Researcher: The target is an anti-sigma factor antagonist from Streptosporangiales: MPSLTLAHQHLSGVTVVAVTGEMDATNRADLEAYLKEARAAPAERLVFDLSGVPFMDSSGLHVLLKCATDCLKAGGVVHLAGVQPLPARLFEITGVVAHLPVHERVEDAIAAALDSSERSS

The starting design is a 67-residue minibinder: PNWLFALEIMDRIISLMEEYWRKKRNGEPFSEDDRILARFFPAFADLDPEESRRRLVEFFESIVFDN

A model of the two together, with the target as the first chain:
């Protein structure tokens, strides 16, 4: 039984993926499959809305970092939004926050994704 | 390139896990951050340090080199 609810929207050239539930090994495959379907292009403006994610383990982090790496490698941008306290501590301890911008609100992440230097070039 | 950030995260996680294993071996008290690290990376926290390092390298290589 999957512990994730997944949704996405394409807003003004930004793909927003909303995750609700825990991100772990039990649902990694479902998340990976969904991301492949939800992605508009390899080089896109991608926002992860993590406001519904109370916890992720190393499997969940792997999927997130893999997706972010693939997007950045293709010339896109990645922003995170609504990160809850436990995942936020994981991101701070591991250094994710130094590389992937974290915003309190999805609206802020969308605005930042549109303003990135790669959007203007 | 900015997409190689996962390698910097790898170096940081390995350094944190080496400190975690040192504390465990010496019977030193764990910080709250140590407990969080072990909770998020349980397969790595309980393994032999050499096996854990190898698996961490594989973990991050799959992110960077497996498109």
């Amino acid at each position: 039984m999957p512990s994730l609810t997944l949704a996405h929207q394409h807003l003004s050239g930004v793909t927003v993926v909303a995750v609700t539930g825990e991100m772990d090994a039990t649902n990694r495959a479902d998340l990976e499959a969904y991301l492949k379907e939800a992605r508009a292009a390899p080089a896109e403006r991608l926002v992860f809305d993590l406001s519904g994610v109370p916890f992720m383990d190393s499997s969940g982090l792997h999927v997130l970092l893999k997706c972010a790496t693939d997007c950045l490698k293709a010339g896109g941008v990645v922003h995170l939004a609504g990160v809850q306290p436990l995942p936020a501590r994981l991101f701070e301890i591991t250094g994710v926050v130094a590389h992937l911008p974290v915003h309190e609100r999805v609206e802020d992440a969308i605005a930042a994704a549109l303003d990135s230097s790669e959007r203007s070039s | 390139p900015n997409w190689l950030f996962a390698l910097e995260i790898m170096d940081r996680i390995i350094s944190l896990m080496e400190e975690y294993w040192r504390k465990k071996r010496n019977g030193e008290p764990f910080s709250e951050d140590d407990r969080i690290l072990a909770r998020f990376f349980p397969a790595f926290a309980d393994l032999d340090p050499e096996e854990s390092r190898r698996r961490l390298v594989e973990f991050f290589e799959s992110i960077v080199f497996d498109n």

Where do they meet?

Modeller: Every structure and binding outcome here is a computer prediction, not a measurement. The site is mostly helical. The binder's Trp3 and Phe5 cover a patch around the target's Leu72, and its first helix runs past the target's His99, Thr94 and Ile93. Its second helix reaches the target's Arg89, Leu90, Phe55 and Ser58, while its third lies against the target's His62 and Leu65.

Researcher: How does the first round go, with the binder changes W3M, F5H and D33I?

Modeller: It ranks lower than the start, which remains the running best. Trp3 rests against the target's Thr69, Leu72 and Lys73, whereas methionine only grazes Lys73. Histidine at position 5 hydrogen-bonds to the target's His99 but gives up Leu65, Leu72 and Leu100. Ile33 loses the salt bridge to the target's Arg89. Reduced hydrophobic coverage is a plausible cause, though the changes cannot be separated.

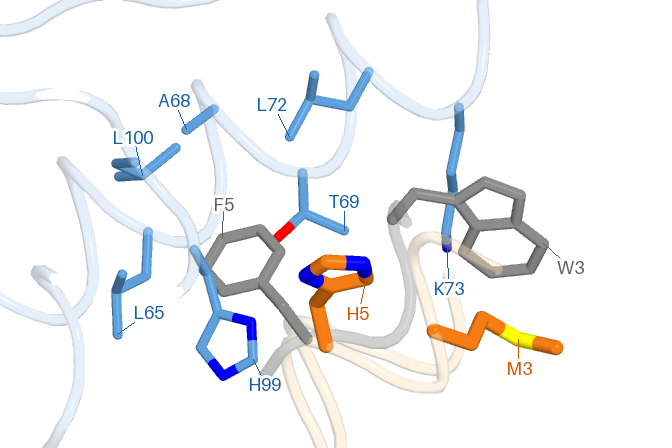
F5H and W3M near the target's Leu65, Leu72, Lys73 and His99, with old side chains gray, new ones orange and target residues blue. The close-ups each come from a single predicted structure, whose polar contacts are dashed; the discussion ignores those that don't recur across predictions.

Researcher: What about I13V, in the first helix?

Modeller: Predicted affinity is much higher, and this becomes the running best. Valine is one carbon smaller and meets the target's Thr94 just as isoleucine does. Elsewhere, the binder's Ile63 and Asp66 lose contact with the target's Lys66, and Ile63 also leaves Thr69. The smaller side chain may let the helix settle better, but the contacts do not explain so large a gain.

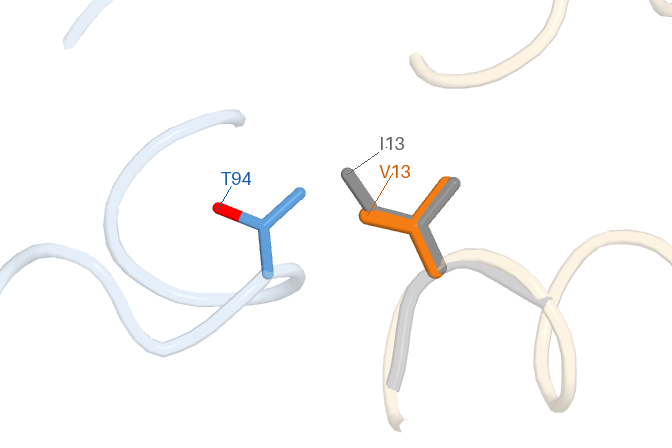
I13V beside the target's Thr94.

Researcher: And N2P, W3Y and V64F together?

Modeller: That combination is expected to hurt, so it is dropped. In the binder's opening loop, position 2 moves from the target's Leu72 to Lys73, and Tyr3 holds none of tryptophan's contacts. Phe64, in the third helix, lies against the target's Thr69 and makes a backbone hydrogen bond to Lys73. Those additions perhaps fail to offset the loosened loop and the binder's Phe5 parting from the target's Leu65.

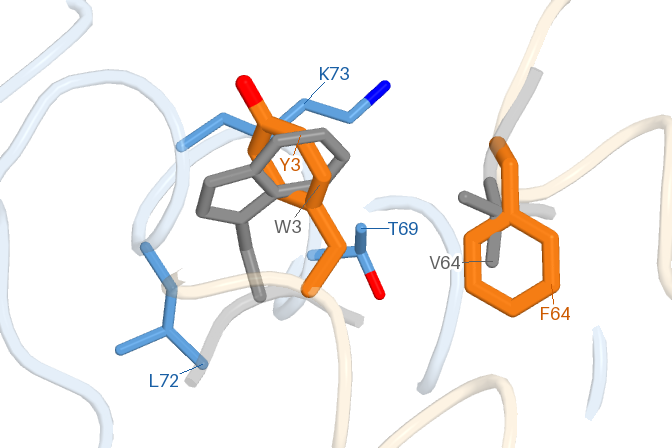
W3Y and V64F with the target's Thr69, Leu72 and Lys73.

Researcher: What does R39I do in the second helix?

Modeller: The prediction hardly moves, and Arg39 stays. Either side chain leans on the target's Phe55, which suggests that this contact uses arginine's hydrocarbon stretch and does not need its charge.

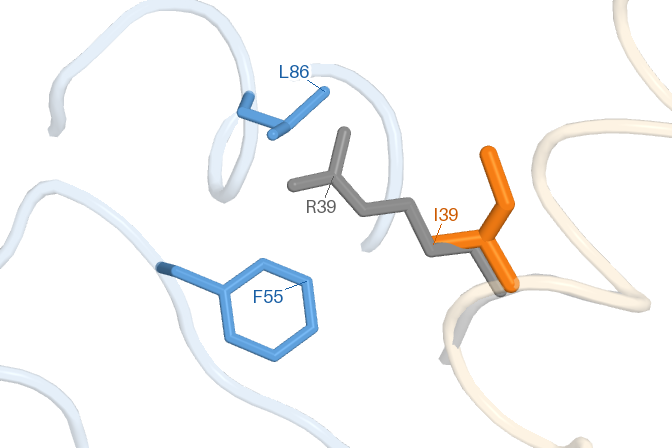
R39I near the target's Phe55 and Leu86.

Researcher: How do L37V, F41W and F60W fare?

Modeller: They come out far behind in the prediction. Position 37, in the second helix, still only brushes the target's Ile93, and loop position 41 stays against the target's Ser58. Trp60, in the third helix, engages the target's Leu61 and Leu65, where phenylalanine just reaches Leu65. The bulky tryptophans might disturb the fit, but the contacts reveal no clear culprit.

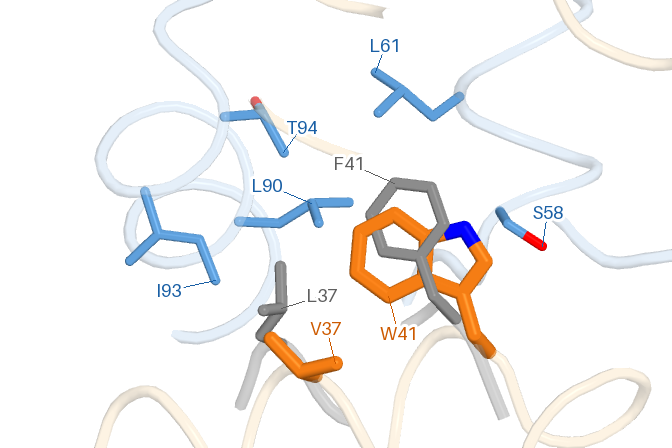
F41W and L37V with the target's Ser58, Leu61, Leu90 and Ile93.

Researcher: What happens with F40N, at the end of the second helix?

Modeller: It ranks about level with the running best and is not kept. Phe40 spreads over the target's Phe55, Met56, Leu86, Pro87 and Leu90. Asparagine retains only Leu90 from that group, along with the hydrogen bond between its backbone and that of the target's Ser58. The ring seems to add little overall, despite all it touches.

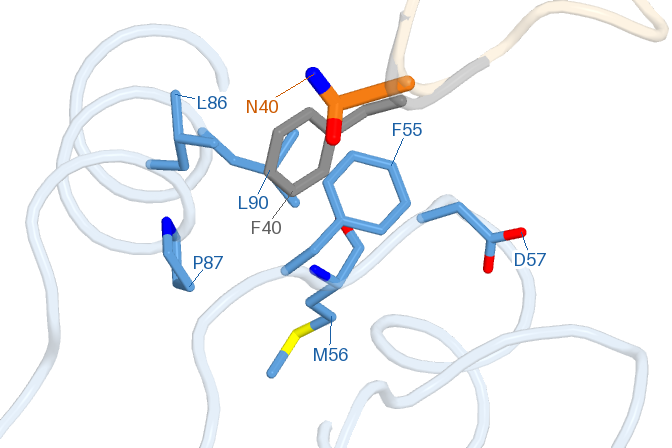
F40N among the target's Phe55, Met56, Leu86, Pro87 and Leu90.

Researcher: And L16M, in the first helix?

Modeller: Predicted affinity is essentially unchanged, so leucine remains. The longer, flexible methionine makes fuller contact with the target's Ile93, while the binder's Ile9 loses the target's Leu65. The two effects may cancel.

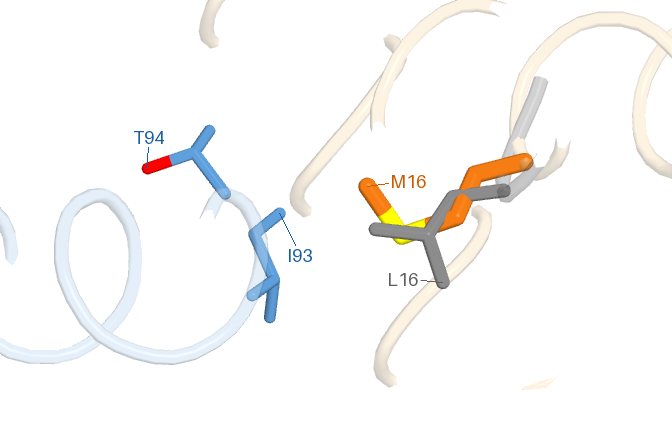
L16M beside the target's Ile93 and Thr94.

Researcher: Where does I36L, in the second helix, land?

Modeller: It ranks higher and joins I13V in the running best. Isoleucine contacts the target's Leu86, Arg89 and Ile93, while leucine keeps only Ile93. Meanwhile, the binder's Phe40 gains the target's Arg89, and its Ile63 regains the target's Thr69. Leucine branches farther from the backbone and generally suits a helix better, which may improve how this segment sits.

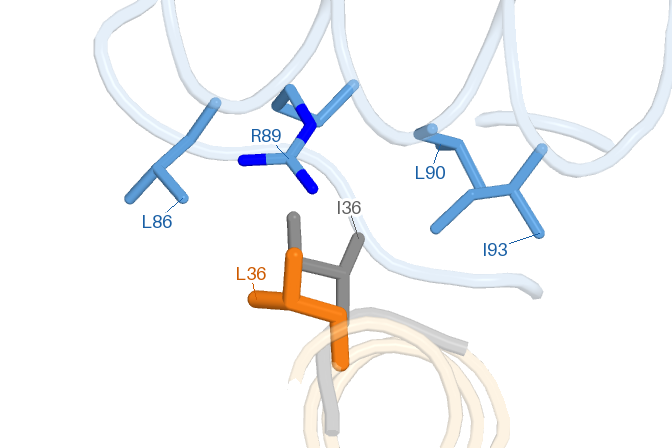
I36L with the target's Leu86, Arg89, Leu90 and Ile93.

Researcher: What about E32W, a turn earlier in that helix?

Modeller: By the model, this variant is far less likely to bind, and it is set aside. Glu32 has no lasting contact with the target, yet with tryptophan the binder cannot be placed reliably, so there are no new contacts to interpret. Trading a charge for a large ring might disturb the helix or its approach to the target.

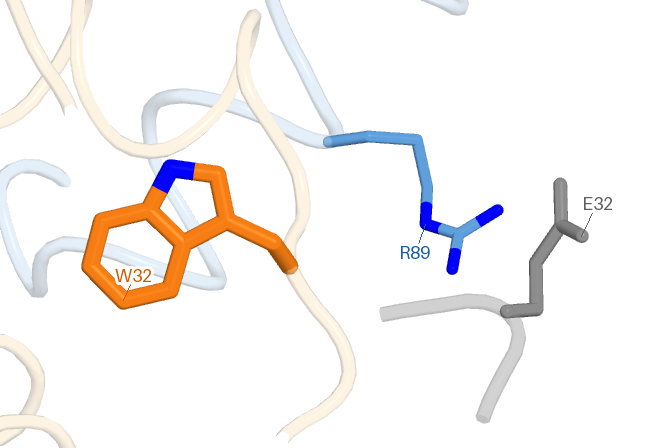
E32W near the target's Arg89, with the variant laid onto the earlier design's pose.

Researcher: And its neighbour, with D33L?

Modeller: That one ties in the prediction, and Asp33 stays. The salt bridge to the target's Arg89 gives way to nonpolar contact with Ile93, and the binder's Phe41 picks up the target's Leu90. The new packing may compensate, or the bridge may be worth little.

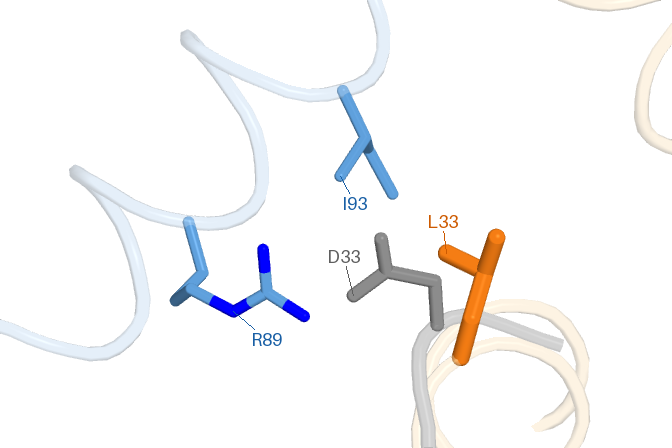
D33L beside the target's Arg89 and Ile93.

Researcher: How does I9S play out in the first helix?

Modeller: It is expected neither to help nor to hurt, and is not carried forward. Isoleucine sits against the target's Thr94, Val96 and His99. The small, polar serine keeps only Thr94 but hydrogen-bonds to its backbone, possibly making up for the lost hydrophobic contact.

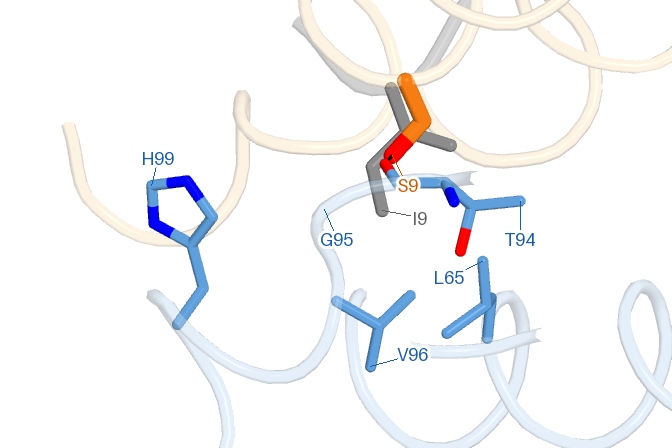
I9S with the target's Thr94, Gly95, Val96 and His99.

Researcher: What comes of a round combining E8P, F40A and S52G?

Modeller: It comes out ahead in the prediction, so all three enter the running best. Pro8, in the first helix, still touches the target's His99 but lacks glutamate's hydrogen bond. Ala40 sheds most of the ring's contacts while keeping the target's Leu90 and the backbone bond to Ser58. Position 52, in the third helix, makes no stable target contact either way. The binder's Phe5 also extends onto the target's Ala68 and Thr69, so the binder may be seated better, but no single change can take the credit.

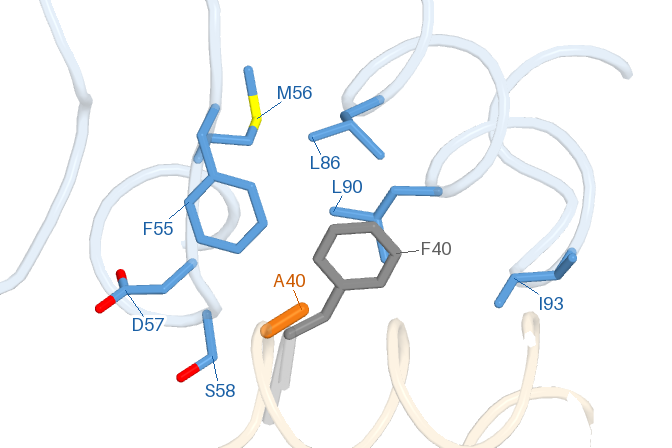
F40A among the target's Phe55, Ser58, Leu86, Leu90 and Ile93.

Researcher: What does N2P do alone?

Modeller: The ranking is much the same, and Asn2 is retained. Proline has only a glancing contact with the target's Leu72, where asparagine sits more closely, so that contact appears to matter little.

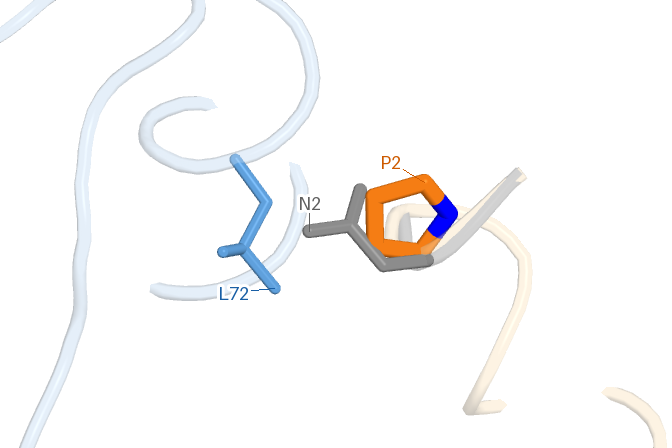
N2P beside the target's Leu72.

Researcher: And F60W alone?

Modeller: Predicted affinity is lower, so Phe60 stays. Tryptophan again turns a faint contact with the target's Leu65 into packing against Leu61 and Leu65. The binder's Asp66 also ends up near the target's Asp70, a like charge. Crowding or that repulsion could outweigh the added contact, and this change may account for part of the earlier loss alongside L37V and F41W.

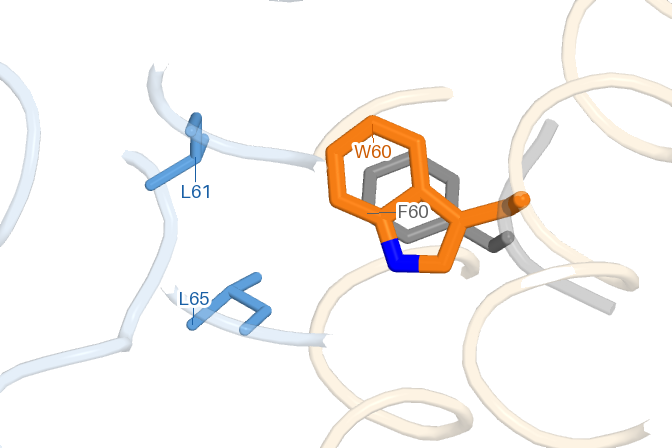
F60W with the target's Leu61 and Leu65.

Researcher: How does D33Q compare with the running best?

Modeller: The two rank about equally, and the change is not adopted. Neutral glutamine lies against the target's Ile93 and gives up the salt bridge to Arg89, which the binder's Glu32 takes over. A neighbouring acid can apparently stand in.

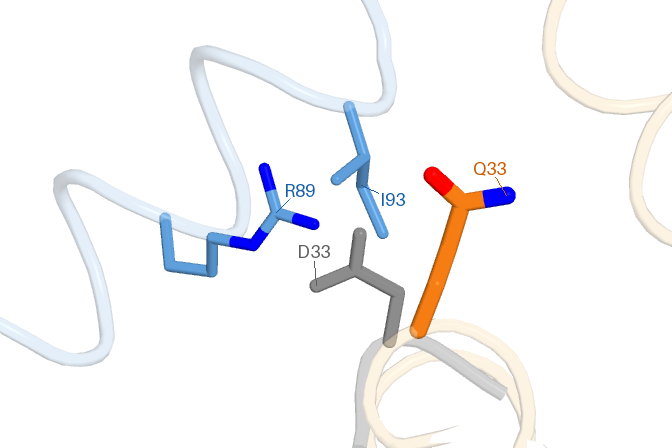
D33Q near the target's Arg89 and Ile93.

Researcher: What about W3Y by itself?

Modeller: It makes no real difference to predicted binding, and Trp3 remains. Here tyrosine holds the target's Leu72 and Lys73, losing only Thr69. A smaller aromatic ring seems sufficient in this design, so the earlier loss with N2P and V64F cannot simply be blamed on it.

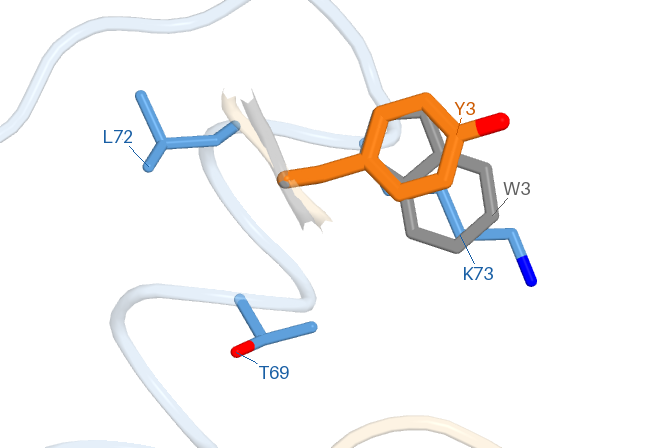
W3Y against the target's Thr69, Leu72 and Lys73.

Researcher: And D33S?

Modeller: The model finds it about as likely to bind, leaving the running best as it is. Serine forms no salt bridge and only skims the target's Arg89 and Ile93, while the binder's Arg12 and Leu36 regain Ile93. With leucine, glutamine and serine all tolerated, Asp33's bridge looks dispensable.

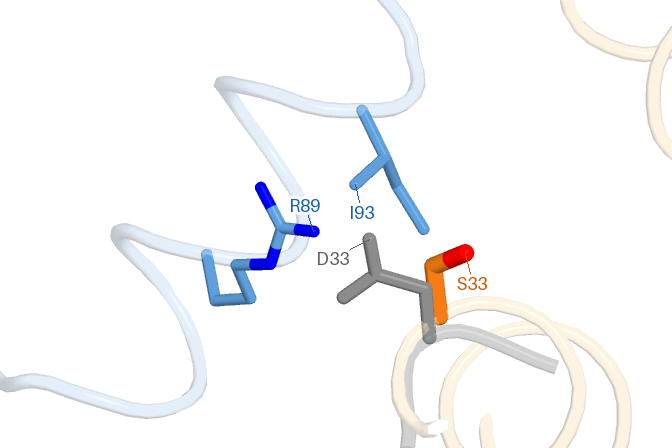
D33S with the target's Arg89 and Ile93.

Researcher: What does F44Y do, in the loop after the second helix?

Modeller: It comes out even in the prediction and is not kept. Both rings make only marginal contact with the target's Ser58, and the added hydroxyl finds no partner on the target.

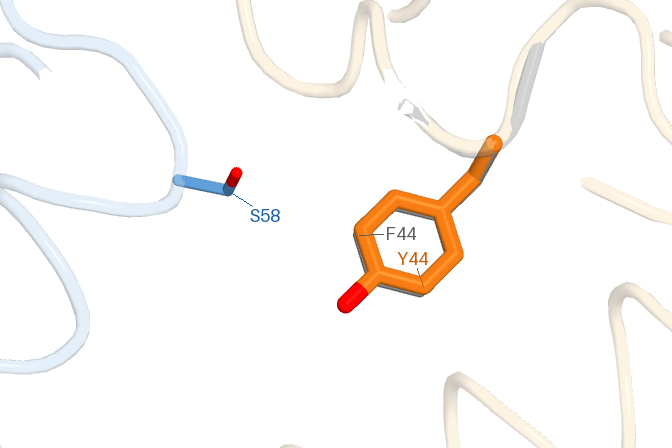
F44Y near the target's Ser58.

Researcher: Which design ranks highest overall?

Modeller: The one carrying E8P, I13V, I36L, F40A and S52G, whose predicted affinity is far higher than the start's: PNWLFALPIMDRVISLMEEYWRKKRNGEPFSEDDRLLARAFPAFADLDPEEGRRRLVEFFESIVFDN

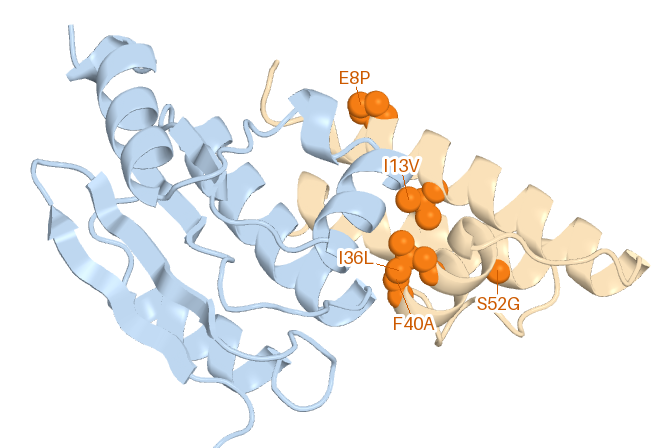
The whole final complex, with the target pale blue, the binder pale orange and the side chains that differ from the start as orange spheres.

Researcher: So what does this target want from a binder?

Modeller: The predictions favor aromatic side chains at binder positions 3 and 5, with tryptophan or tyrosine by the target's Leu72 and Lys73, and phenylalanine spanning Leu65 to Leu100, though Phe5 is never changed alone. The top design also keeps hydrogen bonds from its Arg12 to the target's Ile93 backbone, from its Ala40 backbone to the target's Ser58, and from its Phe59 backbone and Ser62 to the target's His62. Their individual worth is untested.

The clearest preferences are for modest aliphatic side chains: valine at binder position 13, against the target's Thr94, and leucine at 36, by the target's Arg89 and Leu90. Binder position 40 can be small, 9 accepts serine, and 33 and 39 need no charge. The predictions disfavor tryptophan at binder positions 32 and 60 and, less certainly, replacing Trp3 and Phe5 together with methionine and histidine. They appear to favor a close fit over added bulk.